# An antibody Fv against a putative metal-binding domain

The target was a putative metal-binding domain-containing protein from Oxalobacteraceae: MMLRKLSSALAAIFARSAAANPKIACFHCGERVRQKRVVQVVFDGVCRDVCCHGCAAILSTVEQLGQSKQYLAQKQQLD

The starting Fv was: VH: QVQLVQSGAEVKKPGASVKVSCKASGYNFRVYTIGWFRQAPGQGLEWIGDILIVVGHPNYNEIFKGKATMTADTSTNTAYMELSSLRSEDTAVYYCSRSLYDDPPEYWGQGTLVTVSS VL: DIQMTQRPDSLSASVGDRVTMSCKSSQSLYSSTYGKNRLTWYQQKPGQPPKLLIYWASTRASGVPDRFSGSGSGTDFTFTISSLQPEDIATYYCQNNRPGSYTFGQGTKVEIK

Predicted complex (target, then binder):
């Protein structure tokens, strides 16, 4: 009885924690990170979530090169 | 595990060209940048340039513009660096490396010795 | 271009000694965007590619022992091995990691007495 009550309480705590700070996939590299730790970058007119400034810099560079549509087309083929 | 395997040693005469390959495995090749460096005997490292694989866009050290050409083939997960108009001063070990654009390289190829002699 | 100067060119020390070397850049490596300095330290043994040890001046790379540390800011940086081990015989390079620059110091060779 005691163990099942603790297990249920722990499960509820974990569910609330996951809902408050879910993991999301980096738009560029696919690495999953907590939502509060993401870096945001506008790419092709849309705010994209990435895992780090390195991935943000890659997206910004692709856009500066005028190749955002090529990037998106290739990404769709690989997904 | 991440691996970068480079082509074998080359011996060239002045004025020739050399093309060094770097075959990547163990990760998503398109996601990262491949950088190229060289190290002359008894000396430190020198950056040649890097290539943004996802769109095939190279960035060259100004010293190497017109001399180095970097390309990539995503169907074979292989990056290439060609050096033209070779001189004896181009004798070095050439390295490829993997990094995210803004990060230092953490994985390196084994190196390719290019010897330029008469 | 940013020049990187390391001192000393070489040093010799006993196992267990604290080893310190310096790296100076001709321009500041501070990034206001990241609040950190774009300075990297590598270890290189003969016949091997460089191994990343320290980045952002003081952050150890994954799997690097805590005897290796980096410090400094702006133009003046220090790399320290707190207790030299036999496997630490190598040449150590600092690198300016500013985009488009990526210049290296000439290296500091570390030997065991």

Binder residues are labelled VH or VL and numbered sequentially along each chain. Every structure and every effect on binding came from a computer model's assessment of the interface, not from measurement.

The site combined target loop residues H28, C29 and C52 with a largely helical surface running from H53 to L78. Initially, CDR-H1 met target H28, C29 and L78, while CDR-H2 lay along the stretch from I58 to Y71. CDR-H3 covered target C55, A57 and I58, and CDR-L1 reached H53.

## CDR-H2 and the surrounding loops

Trial 1, VH V55N + VL Y34N, greatly weakened predicted affinity relative to the starting design. VH V55 had rested against target V62 and Q67, and VL Y34 against target H53. With asparagine at both positions, the model could not place the binder reliably. Losing nonpolar surface may have mattered at either site.

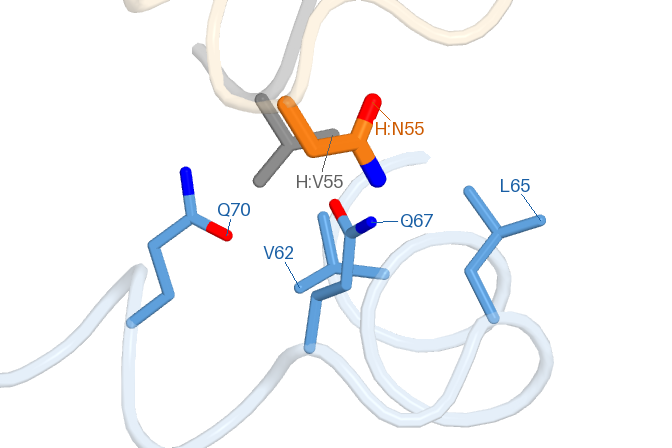
VH V55N is overlaid on the earlier pose near target V62 and Q67, with the old side chain gray, the new one orange and target residues blue. Throughout, dashed lines are the polar contacts of just the one model drawn; the description keeps to bonds found in a majority of the models.

The trial 2 variant, VH R30Y + VH L52D, was predicted to bind far worse. VH R30 had touched target L78, and VH L52 had met target I58 and T61, but the variant had no dependable pose. Burying a carboxylate beside isoleucine is usually costly, which made the aspartate the likelier culprit.

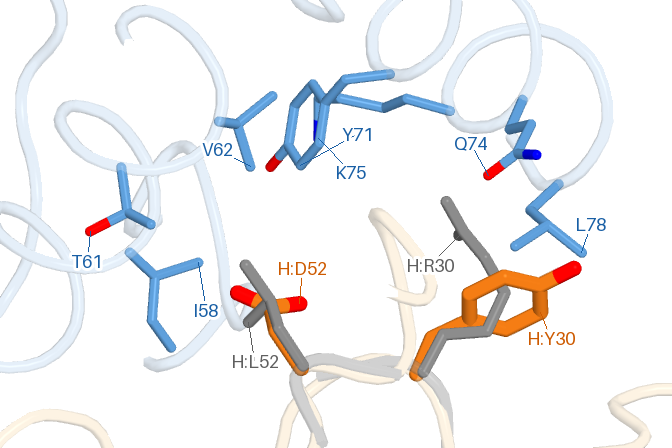
VH R30Y + VH L52D is overlaid on the earlier pose near target I58, T61 and L78.

In trial 3, VH H57N + VH L100D was predicted to be highly detrimental. VH H57 had contacted target L65, and VH L100 target C55; afterwards the binder's placement was uncertain. Both replacements were small and polar, probably poor partners for these side chains. The starting design remained the best design so far.

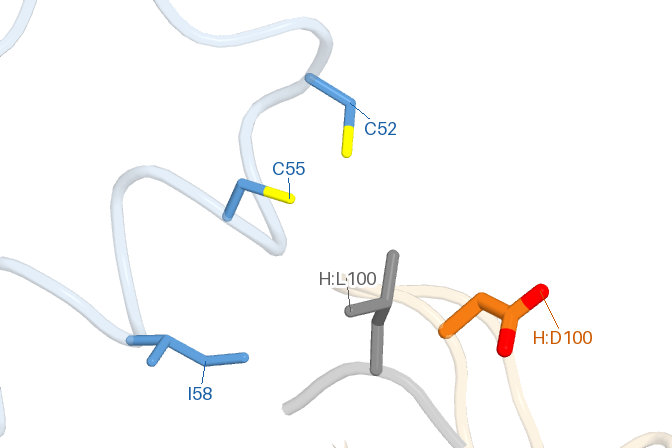
VH L100D is superimposed on the earlier pose beside target C52, C55 and I58.

Predicted binding after trial 4, VH V54P + VL N97D, was stronger. The proline kept valine's contact with target Y71 and added target H28, while VL position 97 had no consistent target contact before or after. Proline sits well against aromatic rings and may have steadied the loop, although an indirect contribution from VL D97 remained possible. Both mutations were carried forward.

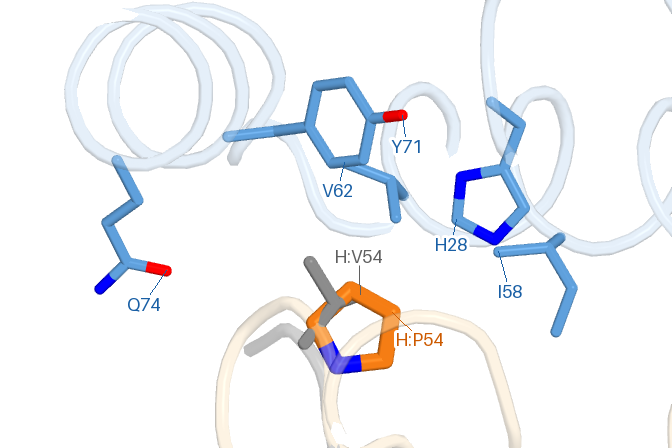
VH V54P is shown with target H28 and Y71.

Trial 5, VH L52F + VH P54R, sharply lowered predicted affinity against this new best design so far. VH L52 had met target I58 and T61, and VH P54 target H28 and Y71. No trustworthy pose emerged for the variant. Both replacements were larger, so crowding was plausible at either position.

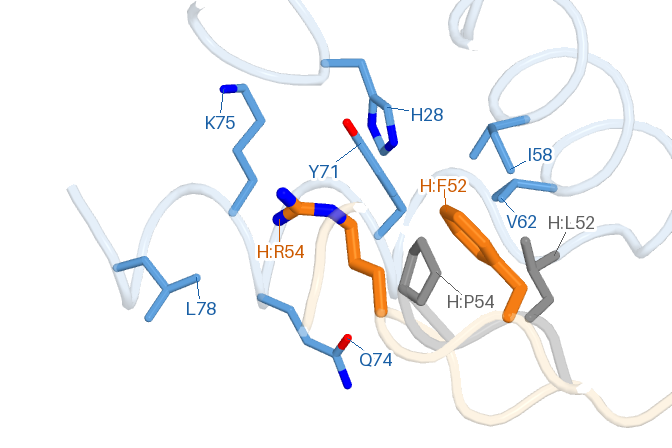
VH L52F + VH P54R is overlaid on the earlier pose near target H28, I58 and Y71.

The trial 6 variant, VH V55H, bound far worse in the model. Valine had nestled among target V62, Q67, Q70 and Y71, whereas the histidine variant could not be positioned with confidence. This single mutation tied the loss to VH position 55, where a broad, polar ring probably fitted less well than a compact aliphatic group.

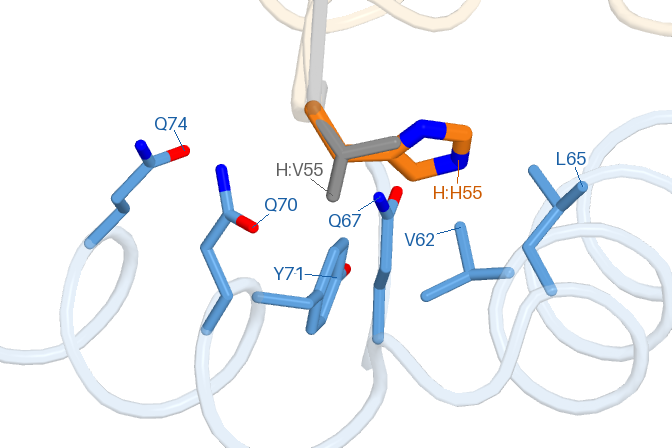
VH V55H is superimposed on the earlier pose among target V62, Q67, Q70 and Y71.

## CDR-H3 and the target's H28 loop

In trial 7, VH P54Y + VH L100A was predicted to be detrimental. The tyrosine kept target H28 and Y71, reached target K75 and hydrogen-bonded to its backbone; VH V31 also gained packing against target H28. However, VH L100 had covered target G54 and I58, and alanine only grazed G54. The lost leucine surface may have outweighed the gains, or the tyrosine may have carried its own cost.

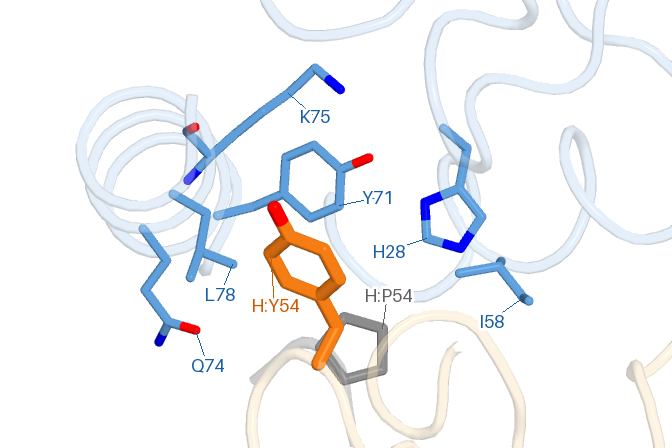
VH P54Y is shown with target H28, Y71 and K75.

Computed binding after trial 8, VH V31F + VH Y101S, was weaker. Phenylalanine preserved the backbone hydrogen bond to target H28 and the contact with C29, and added packing against H28 and L78. VH Y101 had spanned target A57, I58 and T61, but serine merely brushed G54 and A57. Again, extra contacts elsewhere apparently failed to offset uncovering target I58, though neither mutation was tested alone.

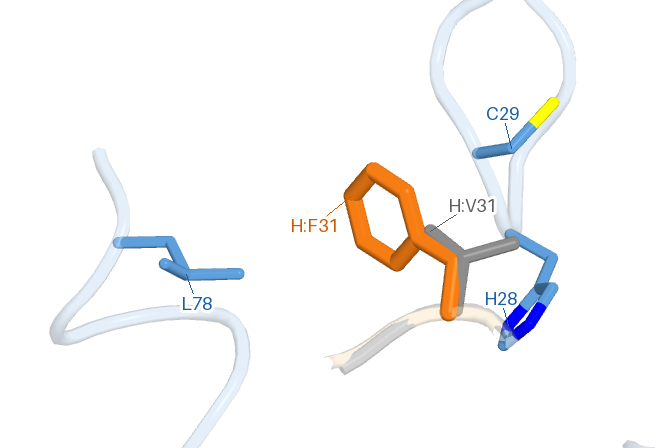
VH V31F is shown beside target H28, C29 and L78.

Trial 9, VH D102I, improved predicted affinity and was kept. Aspartate had touched target H53 and G54 and hydrogen-bonded to the G54 backbone, while isoleucine touched only H53. Contacts alone did not explain the gain. One possibility was that stripping water from the charged aspartate cost more than its hydrogen bond repaid.

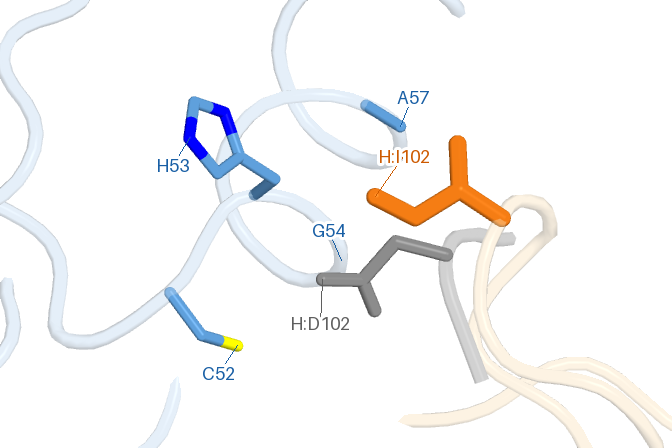
VH D102I is shown near target H53 and G54.

## Across the helical face

The trial 10 variant, VH L52F + VL Y34T, was predicted to bind far worse than the best design so far. VH L52 had fitted against target I58, T61 and V62, and VL Y34 against target H53; the new arrangement was too uncertain to interpret. Phenylalanine may again have crowded the helix, but removing the ring beside target H53 was also a credible cause.

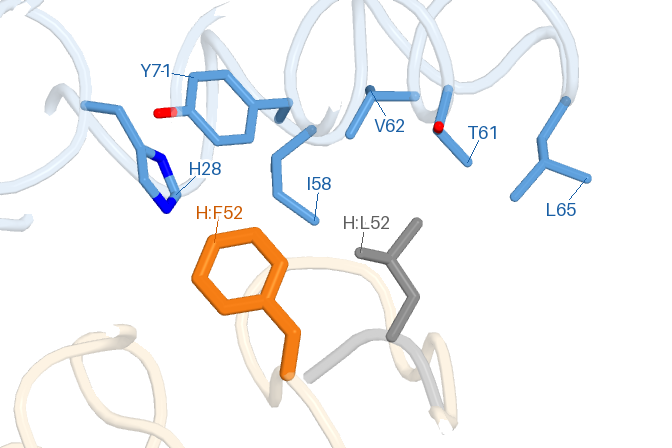
VH L52F is shown near target I58, T61 and V62.

In trial 11, VH V31D + VH V55I was predicted to be strongly detrimental. Aspartate kept the backbone hydrogen bond to target H28 and the contact with C29. Isoleucine retained target Q67 and Y71 but lost V62 and Q70, including a backbone hydrogen bond to Q70, and the binder shifted. One extra carbon may have been too much, or the new charge beside target C29 may have been unfavorable.

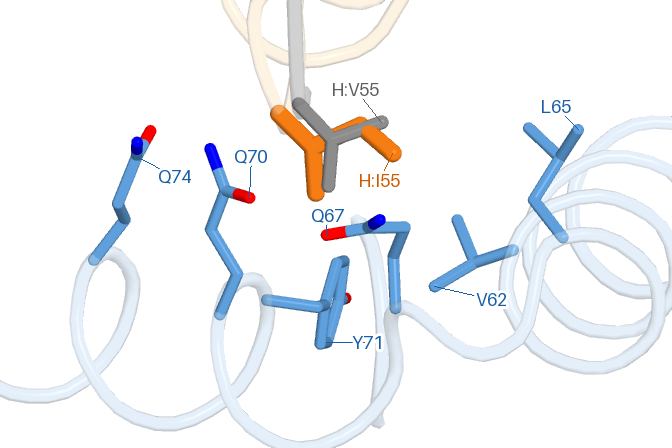
VH V55I is shown among target V62, Q67, Q70 and Y71.

Modelled binding after trial 12, VH H57M + VH I102G, was weaker. VH position 57 left target L65 for V62, Q67, Q70, Y71 and Q74, while VH position 102 left target H53 and scarcely reached T61. The binder had adopted a different pose, so methionine's broader contacts probably reflected relocation more than a better local fit.

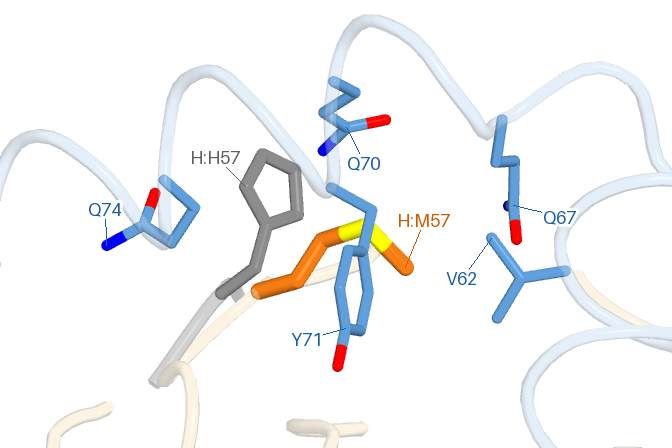
VH H57M is shown near target V62, Q70 and Y71, with the old binder overlaid on the new pose.

## The rim and the patch around target I58

Trial 13, VH P105L, raised predicted affinity and was carried forward. Neither residue made a lasting target contact, so the contacts offered no explanation. Releasing proline's backbone constraint may have let CDR-H3 settle more favorably.

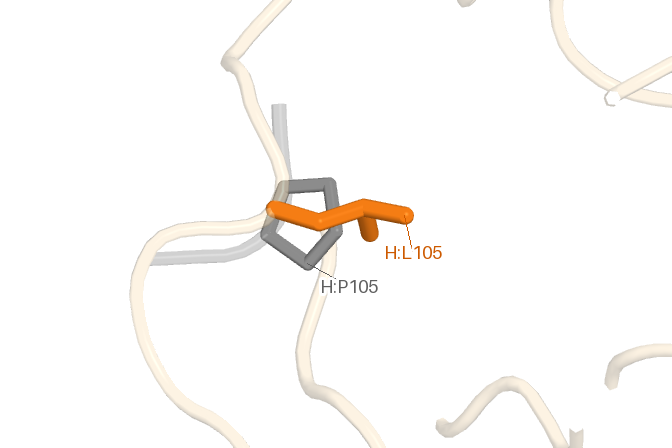
VH P105L is shown with no target residue close enough to draw.

The trial 14 variant, VH L52V + VL S31D, was predicted to bind better, and both mutations joined the best design so far. Leucine had pressed against target I58, whereas valine only skimmed T61, V62 and L65. VH H57 gained target Q67, and VH Y101 lost target A57. VL position 31 had no persistent target contact in either form. A smaller side chain may have let CDR-H2 reseat, but the light-chain mutation could also have contributed.

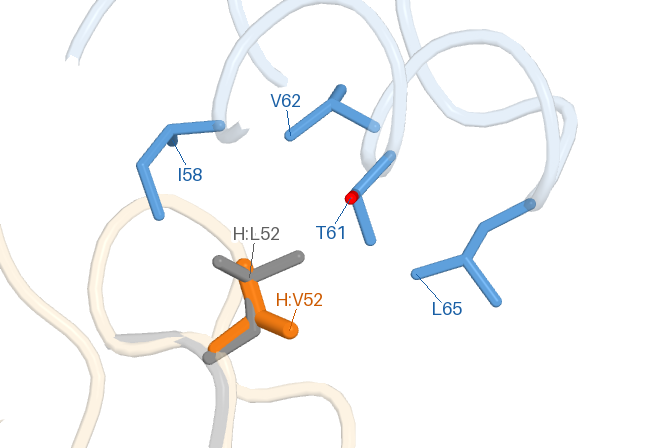
VH L52V is shown with target I58, T61, V62 and L65.

In trial 15, VH R30Y was predicted to be roughly neutral and was not kept. Both residues leaned on target L78, which could apparently use either arginine's aliphatic stem or an aromatic ring. This strengthened the suspicion against VH L52D in trial 2, although the surrounding design had since changed.

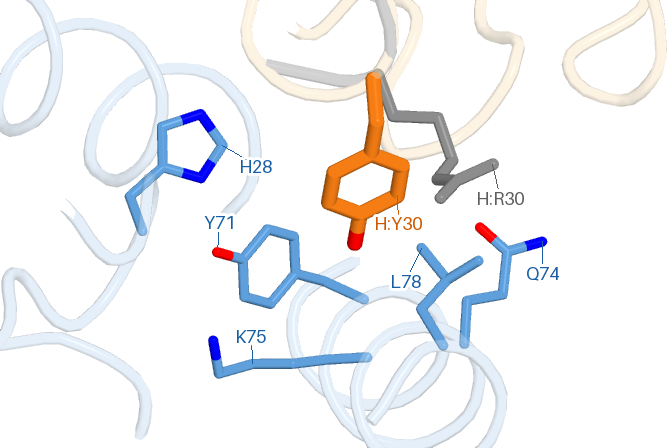
VH R30Y is shown near target K75 and L78.

Predicted binding after trial 16, VH T33I + VL Y34F, was weaker. Isoleucine turned threonine's glancing contact with target I58 into packing, phenylalanine stayed against target H53, and VH V31 gained packing against target H28. These contacts did not account for the decline. Each mutation removed a hydroxyl, which might have supported loop structure or solvation.

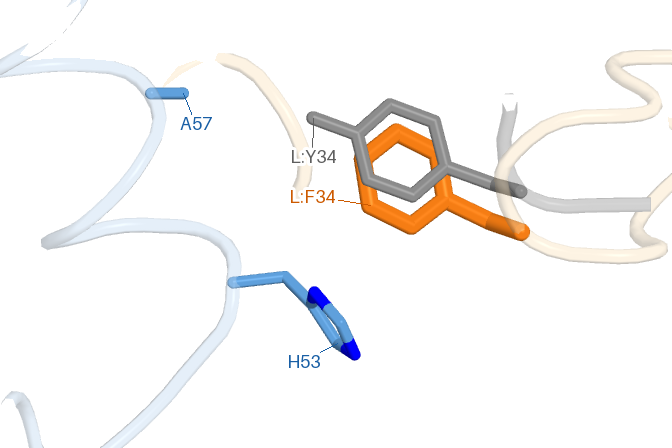
VL Y34F is shown beside target H53 and A57.

## The whole interface

The best design overall came from trial 14 and was predicted to bind far better than the start. It carried VH L52V + VH V54P + VH D102I + VH P105L + VL S31D + VL N97D.

Its sequence was: VH: QVQLVQSGAEVKKPGASVKVSCKASGYNFRVYTIGWFRQAPGQGLEWIGDIVIPVGHPNYNEIFKGKATMTADTSTNTAYMELSSLRSEDTAVYYCSRSLYIDPLEYWGQGTLVTVSS VL: DIQMTQRPDSLSASVGDRVTMSCKSSQSLYDSTYGKNRLTWYQQKPGQPPKLLIYWASTRASGVPDRFSGSGSGTDFTFTISSLQPEDIATYYCQNDRPGSYTFGQGTKVEIK

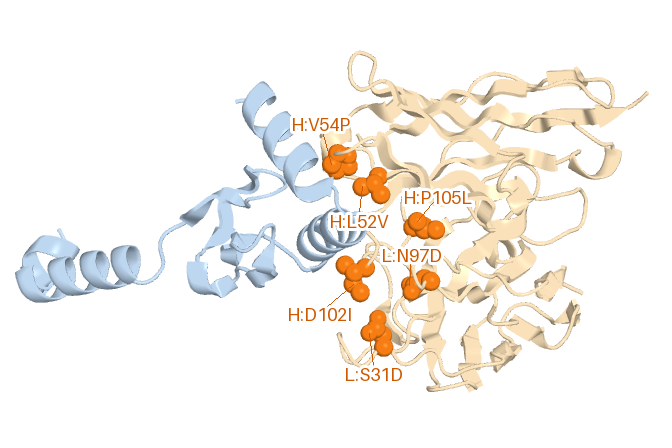
The final complex shows the target in pale blue and the binder in pale orange, with side chains changed from the start as orange spheres.

The predictions favored a compact, mostly nonpolar CDR-H2: VH P54 against target H28 and Y71, VH V55 among target V62, Q67 and Y71 with a backbone hydrogen bond to Q70, and a modest aliphatic residue at VH position 52. Beside them, the VH H57 ring met target L65 and Q67.

Larger hydrophobic side chains were favored in CDR-H3, where VH L100 and VH Y101 covered target I58, and VH I102 joined VL Y34 at target H53. VH V31 held the target's H28 and C29 loop, while VH position 30 accepted arginine or tyrosine. Away from direct contact, leucine was preferred to proline at VH position 105.

The predictions argued against enlarging or adding polarity to VH position 55, placing charge or an aromatic ring at VH position 52, and trimming the CDR-H3 contact residues or VL Y34. Apart from VH V55H, those warnings rested on paired mutations and so remained tentative.